# Substitutions in a minibinder against a cupin domain-containing protein

The target was a cupin domain-containing protein from Actinomycetota.

Target sequence: MGATLYELAPDAPETRMHMHFGAEEMFFVLSGRPLFRNQQGNEELAPGDFVFCPEGRAGLHTFSNPTEEPAQILAISAGSFPDVVAYPEHGYAWVATRDPDPELLARGGDPGIIARFEIPIE

Starting binder sequence: DEFFDDEFFDGFEILRSNELTLDEFLELVYEIMKENGFSEEKYYKIVAVLKKASKKGIKFPVRRLVR

Predicted starting complex, target first:
Amino acid sequence: MGATLYELAPDAPETRMHMHFGAEEMFFVLSGRPLFRNQQGNEELAPGDFVFCPEGRAGLHTFSNPTEEPAQILAISAGSFPDVVAYPEHGYAWVATRDPDPELLARGGDPGIIARFEIPIE
Amino acid sequence: DEFFDDEFFDGFEILRSNELTLDEFLELVYEIMKENGFSEEKYYKIVAVLKKASKKGIKFPVRRLVR
């Protein structure tokens, strides 16, 4: 389980639309009016709004900020490593882990990336 | 490697502040919530969730996404 504060600048474009297969995410808007998009469409959010992104396709999502004000979003994730994160619009996925074997790392960090592979583009 | 920059935040420059301790992160969240009219009750519910999310000694990233 982890938490991150995201600040989207004014006019920030969409983050890459993605889904997690080993984690679920909750997003709580602290400030601004970010734009949330999932398979159901777009929704402008406001402070106090909450969205839940379950594991898999039901949690496929992206954020943007097509406004003149910054937006601040608290992200809280729960799940287990390794996680698989898929980007269907871009045709790839990767495997993320905590405390990875350094010889297996494709990318360092927390979590580290230990594999990347292609998936069908949507 | 270069592919992570392209893959996560296409069109963004990422400006990271230092990763925060739990106490620093909670203080920042408090100030933002106070500025945006949240009740203290709502803040304490967030605190409860964040304390469950944290293990001792972990850091909390702040990620600033700019055009």

All structures and binding effects described here were predicted by computation, and none was measured experimentally.

## E7S+I46Q+R63G

E7S+I46Q+R63G greatly reduced predicted binding relative to the starting design, which remained the running best. Originally, binder Glu7 formed a salt bridge with target Arg116, Ile46 lay against target Phe28, and Arg63 rested on target Thr4 and Tyr6. The variant could not be placed reliably. Lost charge pairing, lost hydrophobic contact or a flexible glycine in the binder strand that paired with the target could each have contributed.

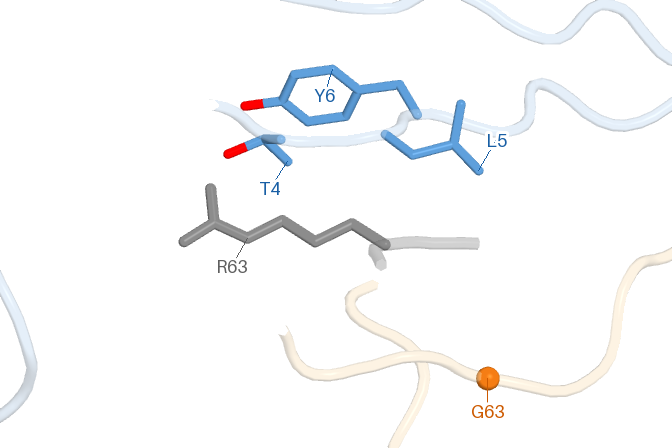
R63G laid onto the earlier pose near target Thr4, Leu5 and Tyr6, with the old side chain gray, the new residue orange and target residues blue. In every panel, a dashed line is a polar contact in that particular model; some don't hold up in repeat predictions, and the text doesn't count them.

## D10W+F25S+F38M+R67M

Predicted binding was also sharply reduced by D10W+F25S+F38M+R67M, and no dependable pose emerged. Binder Phe25 had covered target Ala3, Thr4, Leu5 and Leu74, a mostly nonpolar patch probably ill suited to serine. The other substitutions replaced the partners of target Arg16, Leu30 and Asp11, so no single cause could be assigned.

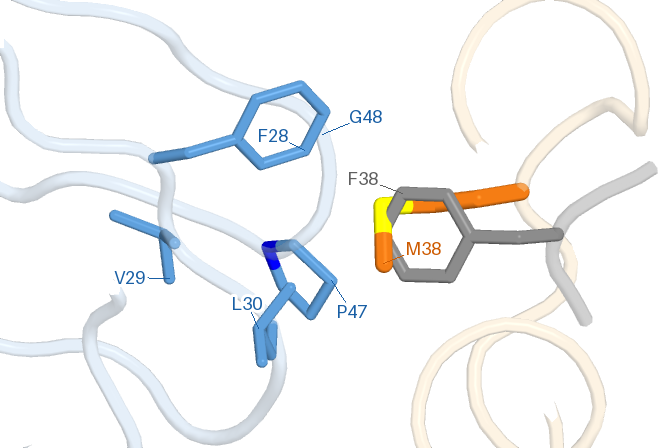
F38M near target Phe28, Leu30, Pro47 and Gly48.

## D6Q+D10E+F38L+R63V

With D6Q+D10E+F38L+R63V, predicted binding was greatly improved, and this design became the running best. Binder Glu10, longer than aspartate, gained a salt bridge to target Arg16. Val63, a branched residue suited to strands, retained the backbone hydrogen bonds to target Leu5 and Glu7. Leu38 stayed against target Leu30, Pro47 and Gly48 but left Phe28, while binder Gln6 made no lasting contact. Their individual contributions were not separated.

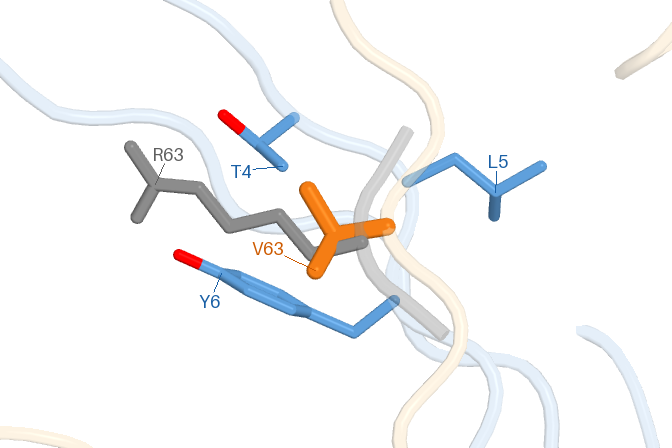
R63V beside target Thr4, Leu5 and Tyr6.

## P61I+V62Y+R64L+R67I

P61I+V62Y+R64L+R67I reduced predicted binding and was not retained. Binder Ile61 added a backbone hydrogen bond to target Ala3, and Tyr62 hydrogen-bonded to target Glu7. However, the pose shifted, separating binder Phe12 from target Ala12 and binder Ala53 from target Met1. Those losses, or the removal of two arginines near acidic target residues, may have outweighed the new bonds.

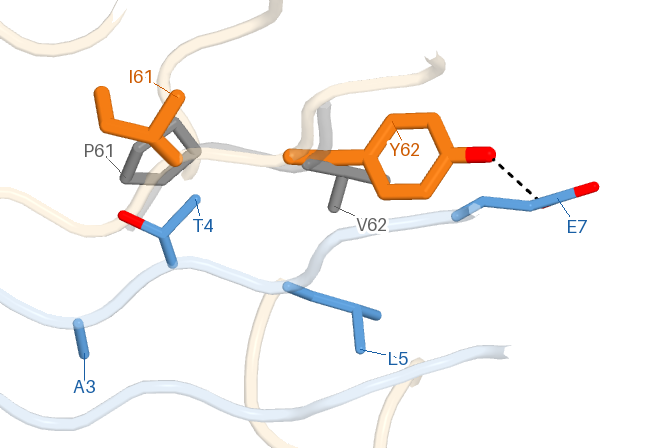
P61I+V62Y along target Ala3, Thr4, Leu5 and Glu7.

## F3Y+F4W+K59D

The F3Y+F4W+K59D design showed greatly reduced predicted binding. Binder Phe3 and Phe4 had contacted target Ile113 and Trp94, respectively. Tyr3 moved to target Phe81, Thr97 and Gly112 and hydrogen-bonded to the target Arg98 backbone, whereas Trp4 only grazed target Tyr6. Asp59 scarcely reached target Ala3. Losing the aromatic contact with target Trp94 was one plausible cost.

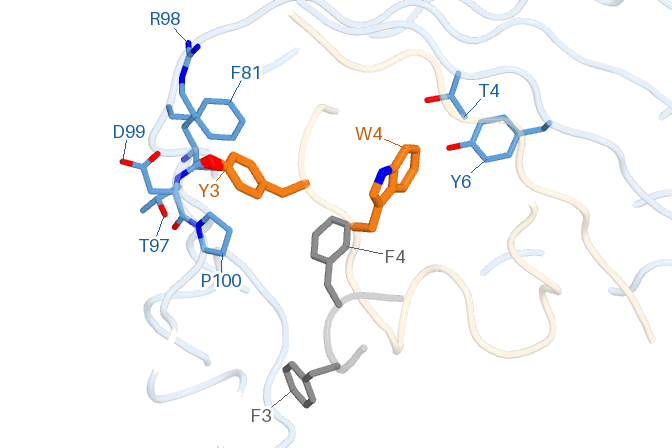
F3Y+F4W near target Tyr6, Phe81, Thr97 and Arg98, with the old binder laid onto the new pose.

## E7Y+F12W+R67W

After E7Y+F12W+R67W, predicted binding was reduced. Binder Glu7 had hydrogen-bonded to target Arg16 and Trp94 and paired with target Arg116. Tyrosine exchanged these interactions for contact with target Trp94 and Ile113, possibly a poor trade near two arginines. Binder Trp12 gained target Leu8 but lost Glu14, and binder Trp67 stayed against target Pro13.

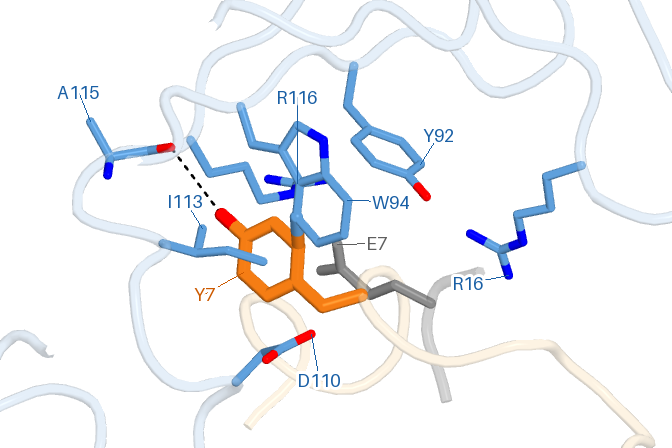
E7Y among target Arg16, Trp94, Ile113 and Arg116.

## F3W+E10A+F12L+F25I

F3W+E10A+F12L+F25I strongly reduced predicted binding and left the binder's placement uncertain. Ala10 could not maintain the salt bridge to target Arg16. The binder also lost aromatic rings that had covered target Ala12 to Thr15 and the patch around target Leu5, suggesting that several anchors weakened together.

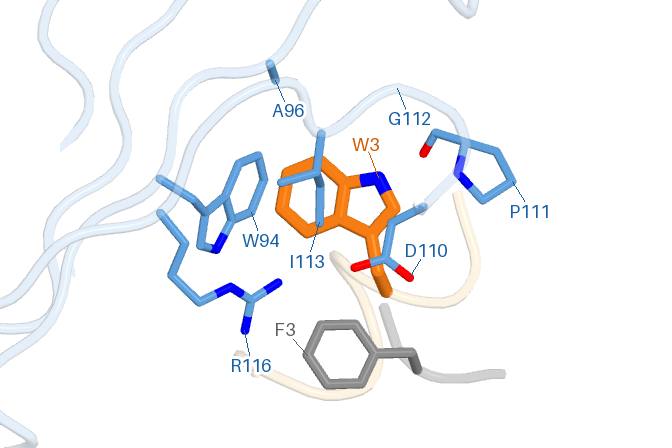
F3W laid onto the earlier pose near target Trp94, Ile113 and Arg116.

## F3Y+E7A+L38F+V63I

For F3Y+E7A+L38F+V63I, predicted binding was much reduced. Binder Tyr3 left target Ile113, and Ala7 lost the salt bridge to target Arg116, although its backbone bonded to target Tyr87. Phe38 regained target Phe28, and Ile63 preserved the strand contacts. The contact losses therefore pointed tentatively to the binder's N-terminal loop.

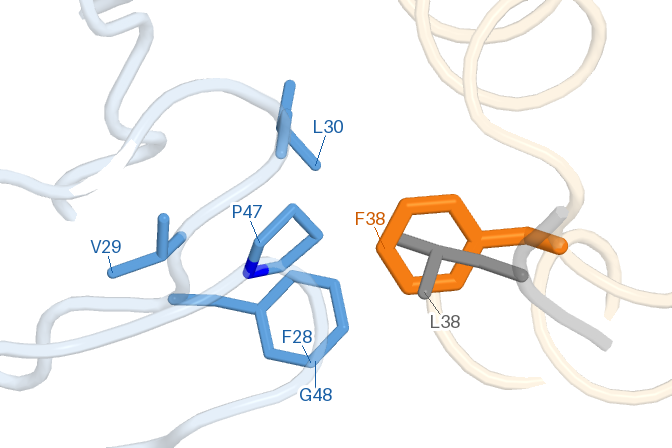
L38F against target Phe28, Leu30, Pro47 and Gly48.

## E10R+F12M+A53K+V63A

E10R+F12M+A53K+V63A produced a large reduction in predicted binding. Binder Arg10 put a positive charge where glutamate had paired with target Arg16, likely replacing attraction with repulsion. Met12 retained only Thr15 of the target loop that phenylalanine had covered. Ala63 kept its backbone bonds but lost target Thr4, while Lys53 still met target Met1.

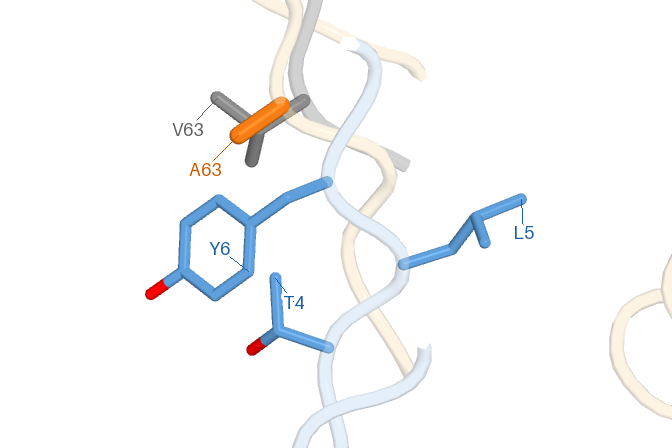
V63A beside target Thr4, Leu5 and Tyr6.

## F4H+I46L+L50Y

With F4H+I46L+L50Y, predicted binding was greatly reduced, and no reliable complex was obtained. Binder Ile46 and Leu50, in the second helix, had rested on target Leu74 and Ile76. Altered branching and a bulky tyrosine may have fitted this aliphatic surface poorly, and His4 offered a more polar partner to target Trp94.

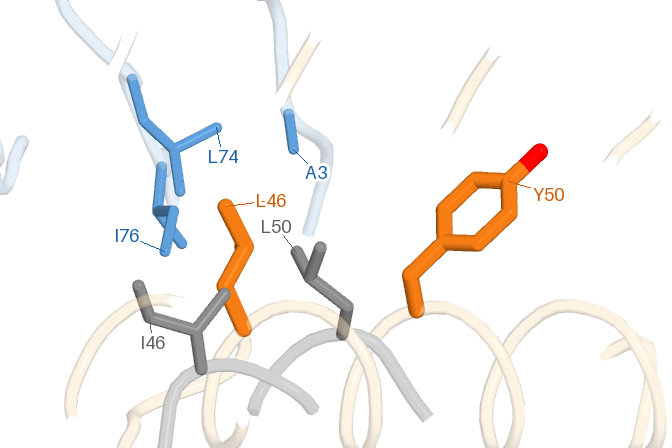
I46L+L50Y laid onto the earlier pose near target Ala3, Leu74 and Ile76.

## F25V+N36L+A53K

F25V+N36L+A53K reduced predicted binding by a wide margin, and the binder adopted a different pose. Val25 sat on target Met1 and Ile76, away from the patch that phenylalanine had covered. Leu36 lost asparagine's hydrogen bond to the target Leu30 backbone, and Lys53 left target Met1. The original residues may have helped hold the helices in place.

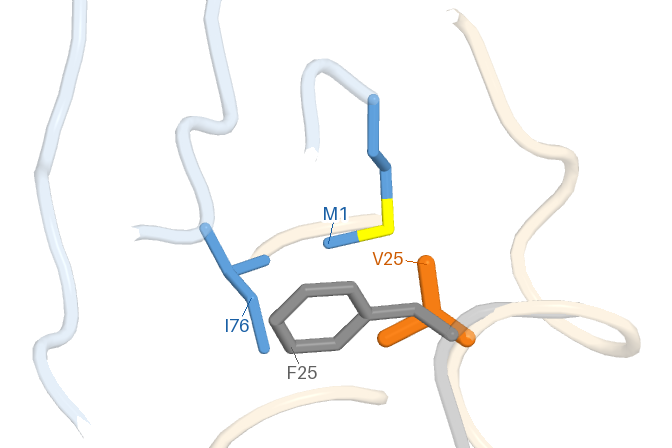
F25V near target Met1 and Ile76, with the old binder laid onto the new pose.

## F3Y+F4I+L28R+L38F

The F3Y+F4I+L28R+L38F design had sharply reduced predicted binding. Binder Arg28 formed a salt bridge with target Glu7, and Tyr3 hydrogen-bonded to target Asp110, but these replaced nonpolar contacts with target Leu5 and Ile113. Ile4 only brushed target Trp94, while Phe38 again reached target Phe28. The new polar bonds apparently did not compensate for the lost hydrophobic contact.

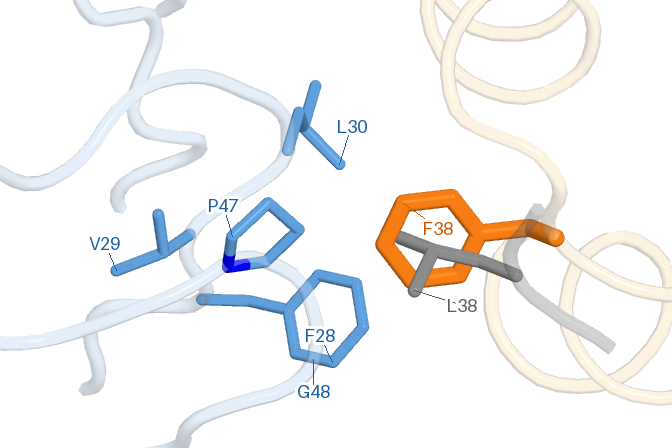
L38F near target Phe28, Leu30, Pro47 and Gly48.

## F3Y+E7A+I32V+L38F

F3Y+E7A+I32V+L38F reduced predicted binding. Binder Tyr3 moved to target Pro111, and Ala7 touched target Trp94 without glutamate's polar bonds. Val32 preserved contact with target Leu30 and Gln72, and Phe38 added target Phe28. The reduction was smaller than with F3Y+E7A+L38F+V63I, suggesting a preference for valine at binder position 32, 63 or both.

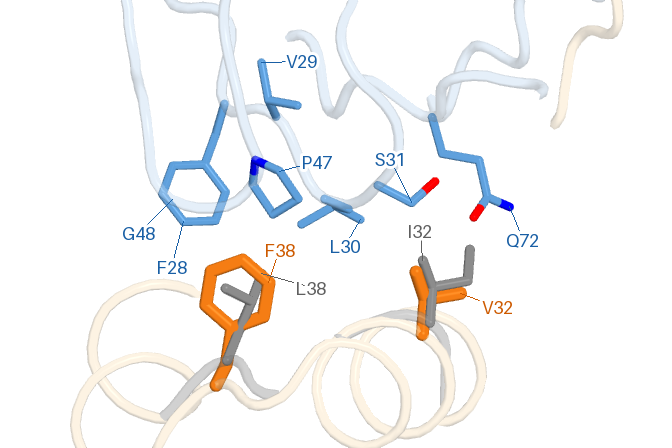
I32V+L38F near target Phe28, Leu30, Pro47 and Gln72.

## E7L+L28W+V62Y

Following E7L+L28W+V62Y, predicted binding was greatly reduced, and the pose was unresolved. Binder Leu28 and Val62 had both contacted target Leu5, so two large aromatic rings may have crowded that site. Binder Leu7 also lacked the charge to pair with target Arg116.

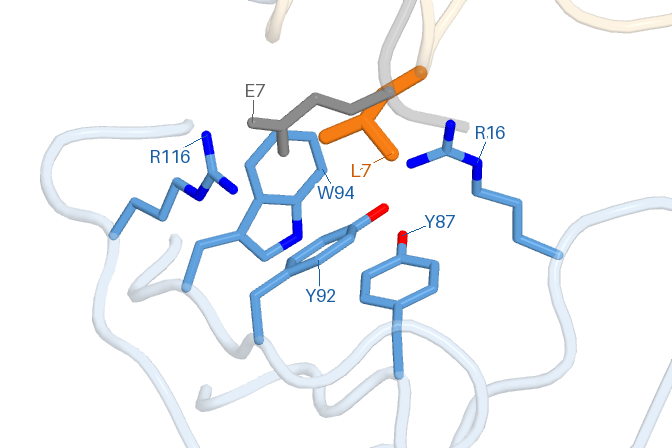
E7L among target Arg16, Tyr92, Trp94 and Arg116.

## F3L+F8V+F25L+L50W

F3L+F8V+F25L+L50W likewise reduced predicted binding severely, with no trustworthy placement. The three binder phenylalanines had engaged separate sites, with Phe8 lying against target Tyr87 and Trp94. Smaller side chains probably covered these surfaces less well, while Trp50 may have been too large beside target Ile76.

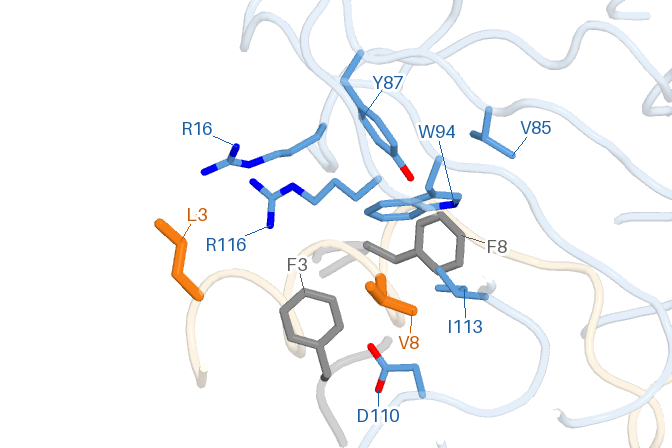
F3L+F8V near target Arg16, Tyr87, Trp94 and Ile113.

## I32V+I58A+P61E

I32V+I58A+P61E improved predicted binding and was carried forward as the running best. Binder Glu61, which has the backbone NH that proline lacks, added a backbone hydrogen bond to target Ala3. Ile61 had made that bond in a design with reduced predicted binding, so the bond alone did not ensure a gain. Ala58 settled against target Met1 and Gly2, and Val32 kept its partners. The pose shifted, bringing binder Glu2 onto target Tyr6, though near the like-charged target Glu25. Binder Glu10 lost target Arg16, and Phe12 lost target Thr15.

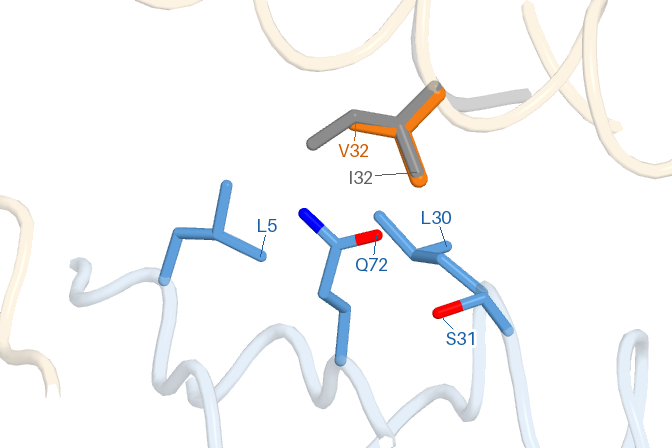
I32V near target Leu5, Leu30, Ser31 and Gln72.

## V32I+G57V+V63L+L65S

With V32I+G57V+V63L+L65S, predicted binding was strongly reduced. Binder Ser65 lost the backbone bond to target Ala9 and contact with target Ala12, suggesting a frayed strand end. The pose shifted, and binder Glu2 left target Tyr6. Leu63 kept the existing contacts, Ile32 added target Leu5, and Val57 remained peripheral.

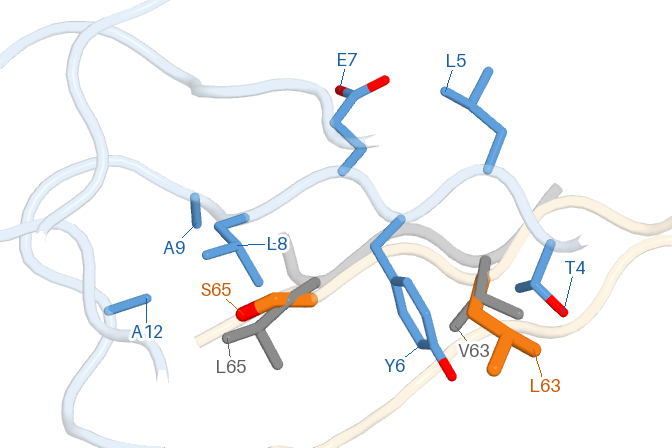
V63L+L65S along target Thr4 to Ala9 and Ala12.

## F9H+V32M+V49W+V62L

F9H+V32M+V49W+V62L reduced predicted binding. Binder His9 lost target Thr15, but the larger residues all gained partners: Met32 reached target Leu5, Trp49 reached target Met26, and Leu62 met target Leu5 and Glu7. The contacts did not clearly explain the reduction.

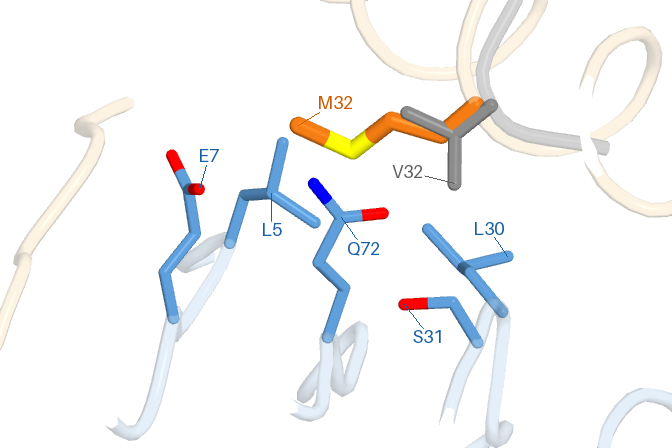
V32M near target Leu5, Leu30 and Gln72.

## F9T+F12L+L38N

For F9T+F12L+L38N, predicted binding was greatly reduced. Binder Thr9 disengaged from target Pro13 and Thr15, and Leu12 retained only target Pro13. Asn38 replaced leucine's nonpolar contacts with hydrogen bonds to the backbone of target Leu30 and Gly48. These bonds and a restored salt bridge between binder Glu10 and target Arg16 apparently failed to offset the lost hydrophobic coverage.

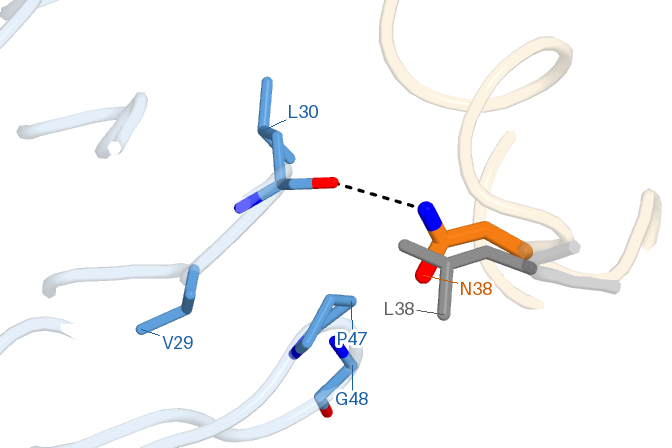
L38N beside target Leu30, Pro47 and Gly48.

## D6Q+D10E+I32V+F38L+I58A+P61E+R63V

The best design overall combined D6Q+D10E+F38L+R63V with I32V+I58A+P61E. Its predicted binding was greatly improved over the start, and its interface was modelled with confidence.

Final binder sequence: DEFFDQEFFEGFEILRSNELTLDEFLELVYEVMKENGLSEEKYYKIVAVLKKASKKGAKFEVVRLVR

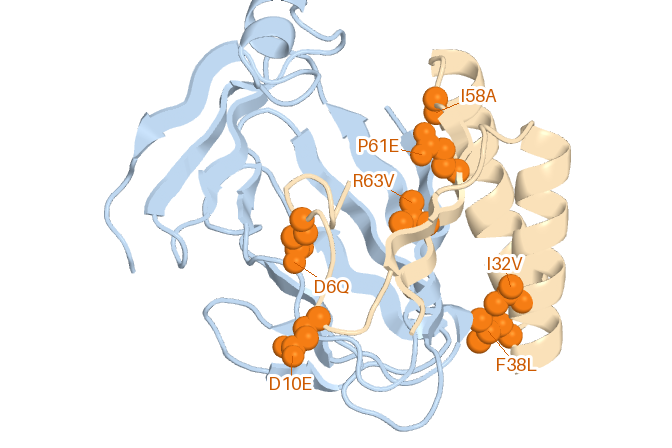
The final complex, with the target pale blue, the binder pale orange and side chains differing from the start as orange spheres.

The predictions favored a binder strand paired with the target's N-terminal segment, with Lys59, Glu61, Val63 and Leu65 making backbone bonds to target Ala3, Leu5, Glu7 and Ala9. This arrangement appeared to suit a backbone NH at binder position 61, valine at 63 and leucine at 65. Binder Arg64 and Arg67 supplied positive partners for target Glu7 and Asp11.

In and between the helices, the predictions favored closely fitted hydrophobic residues. Binder Phe25 covered the patch around target Leu5, Val32 and Leu38 flanked target Leu30, and Ile46, Val49 and Leu50 covered target Phe28, Leu74 and Ile76. In the binder's N-terminal loop, they favored phenylalanines, with Phe4 on target Trp94 and Ile113, Phe3 on target Tyr6 and Leu8, and Phe9 and Phe12 around target Pro13. An acidic partner for target Arg16 also appeared suitable, although this loop's contacts varied and binder Asp5 finally filled that role.

The predictions disfavored designs that shrank the binder's phenylalanines, removed acidic residues at positions 7 or 10, placed large aromatics at 28, 49, 50 or 62, or traded hydrophobic anchors for polar bonds. Because every design changed several residues, these preferences remained inferences from combined substitutions.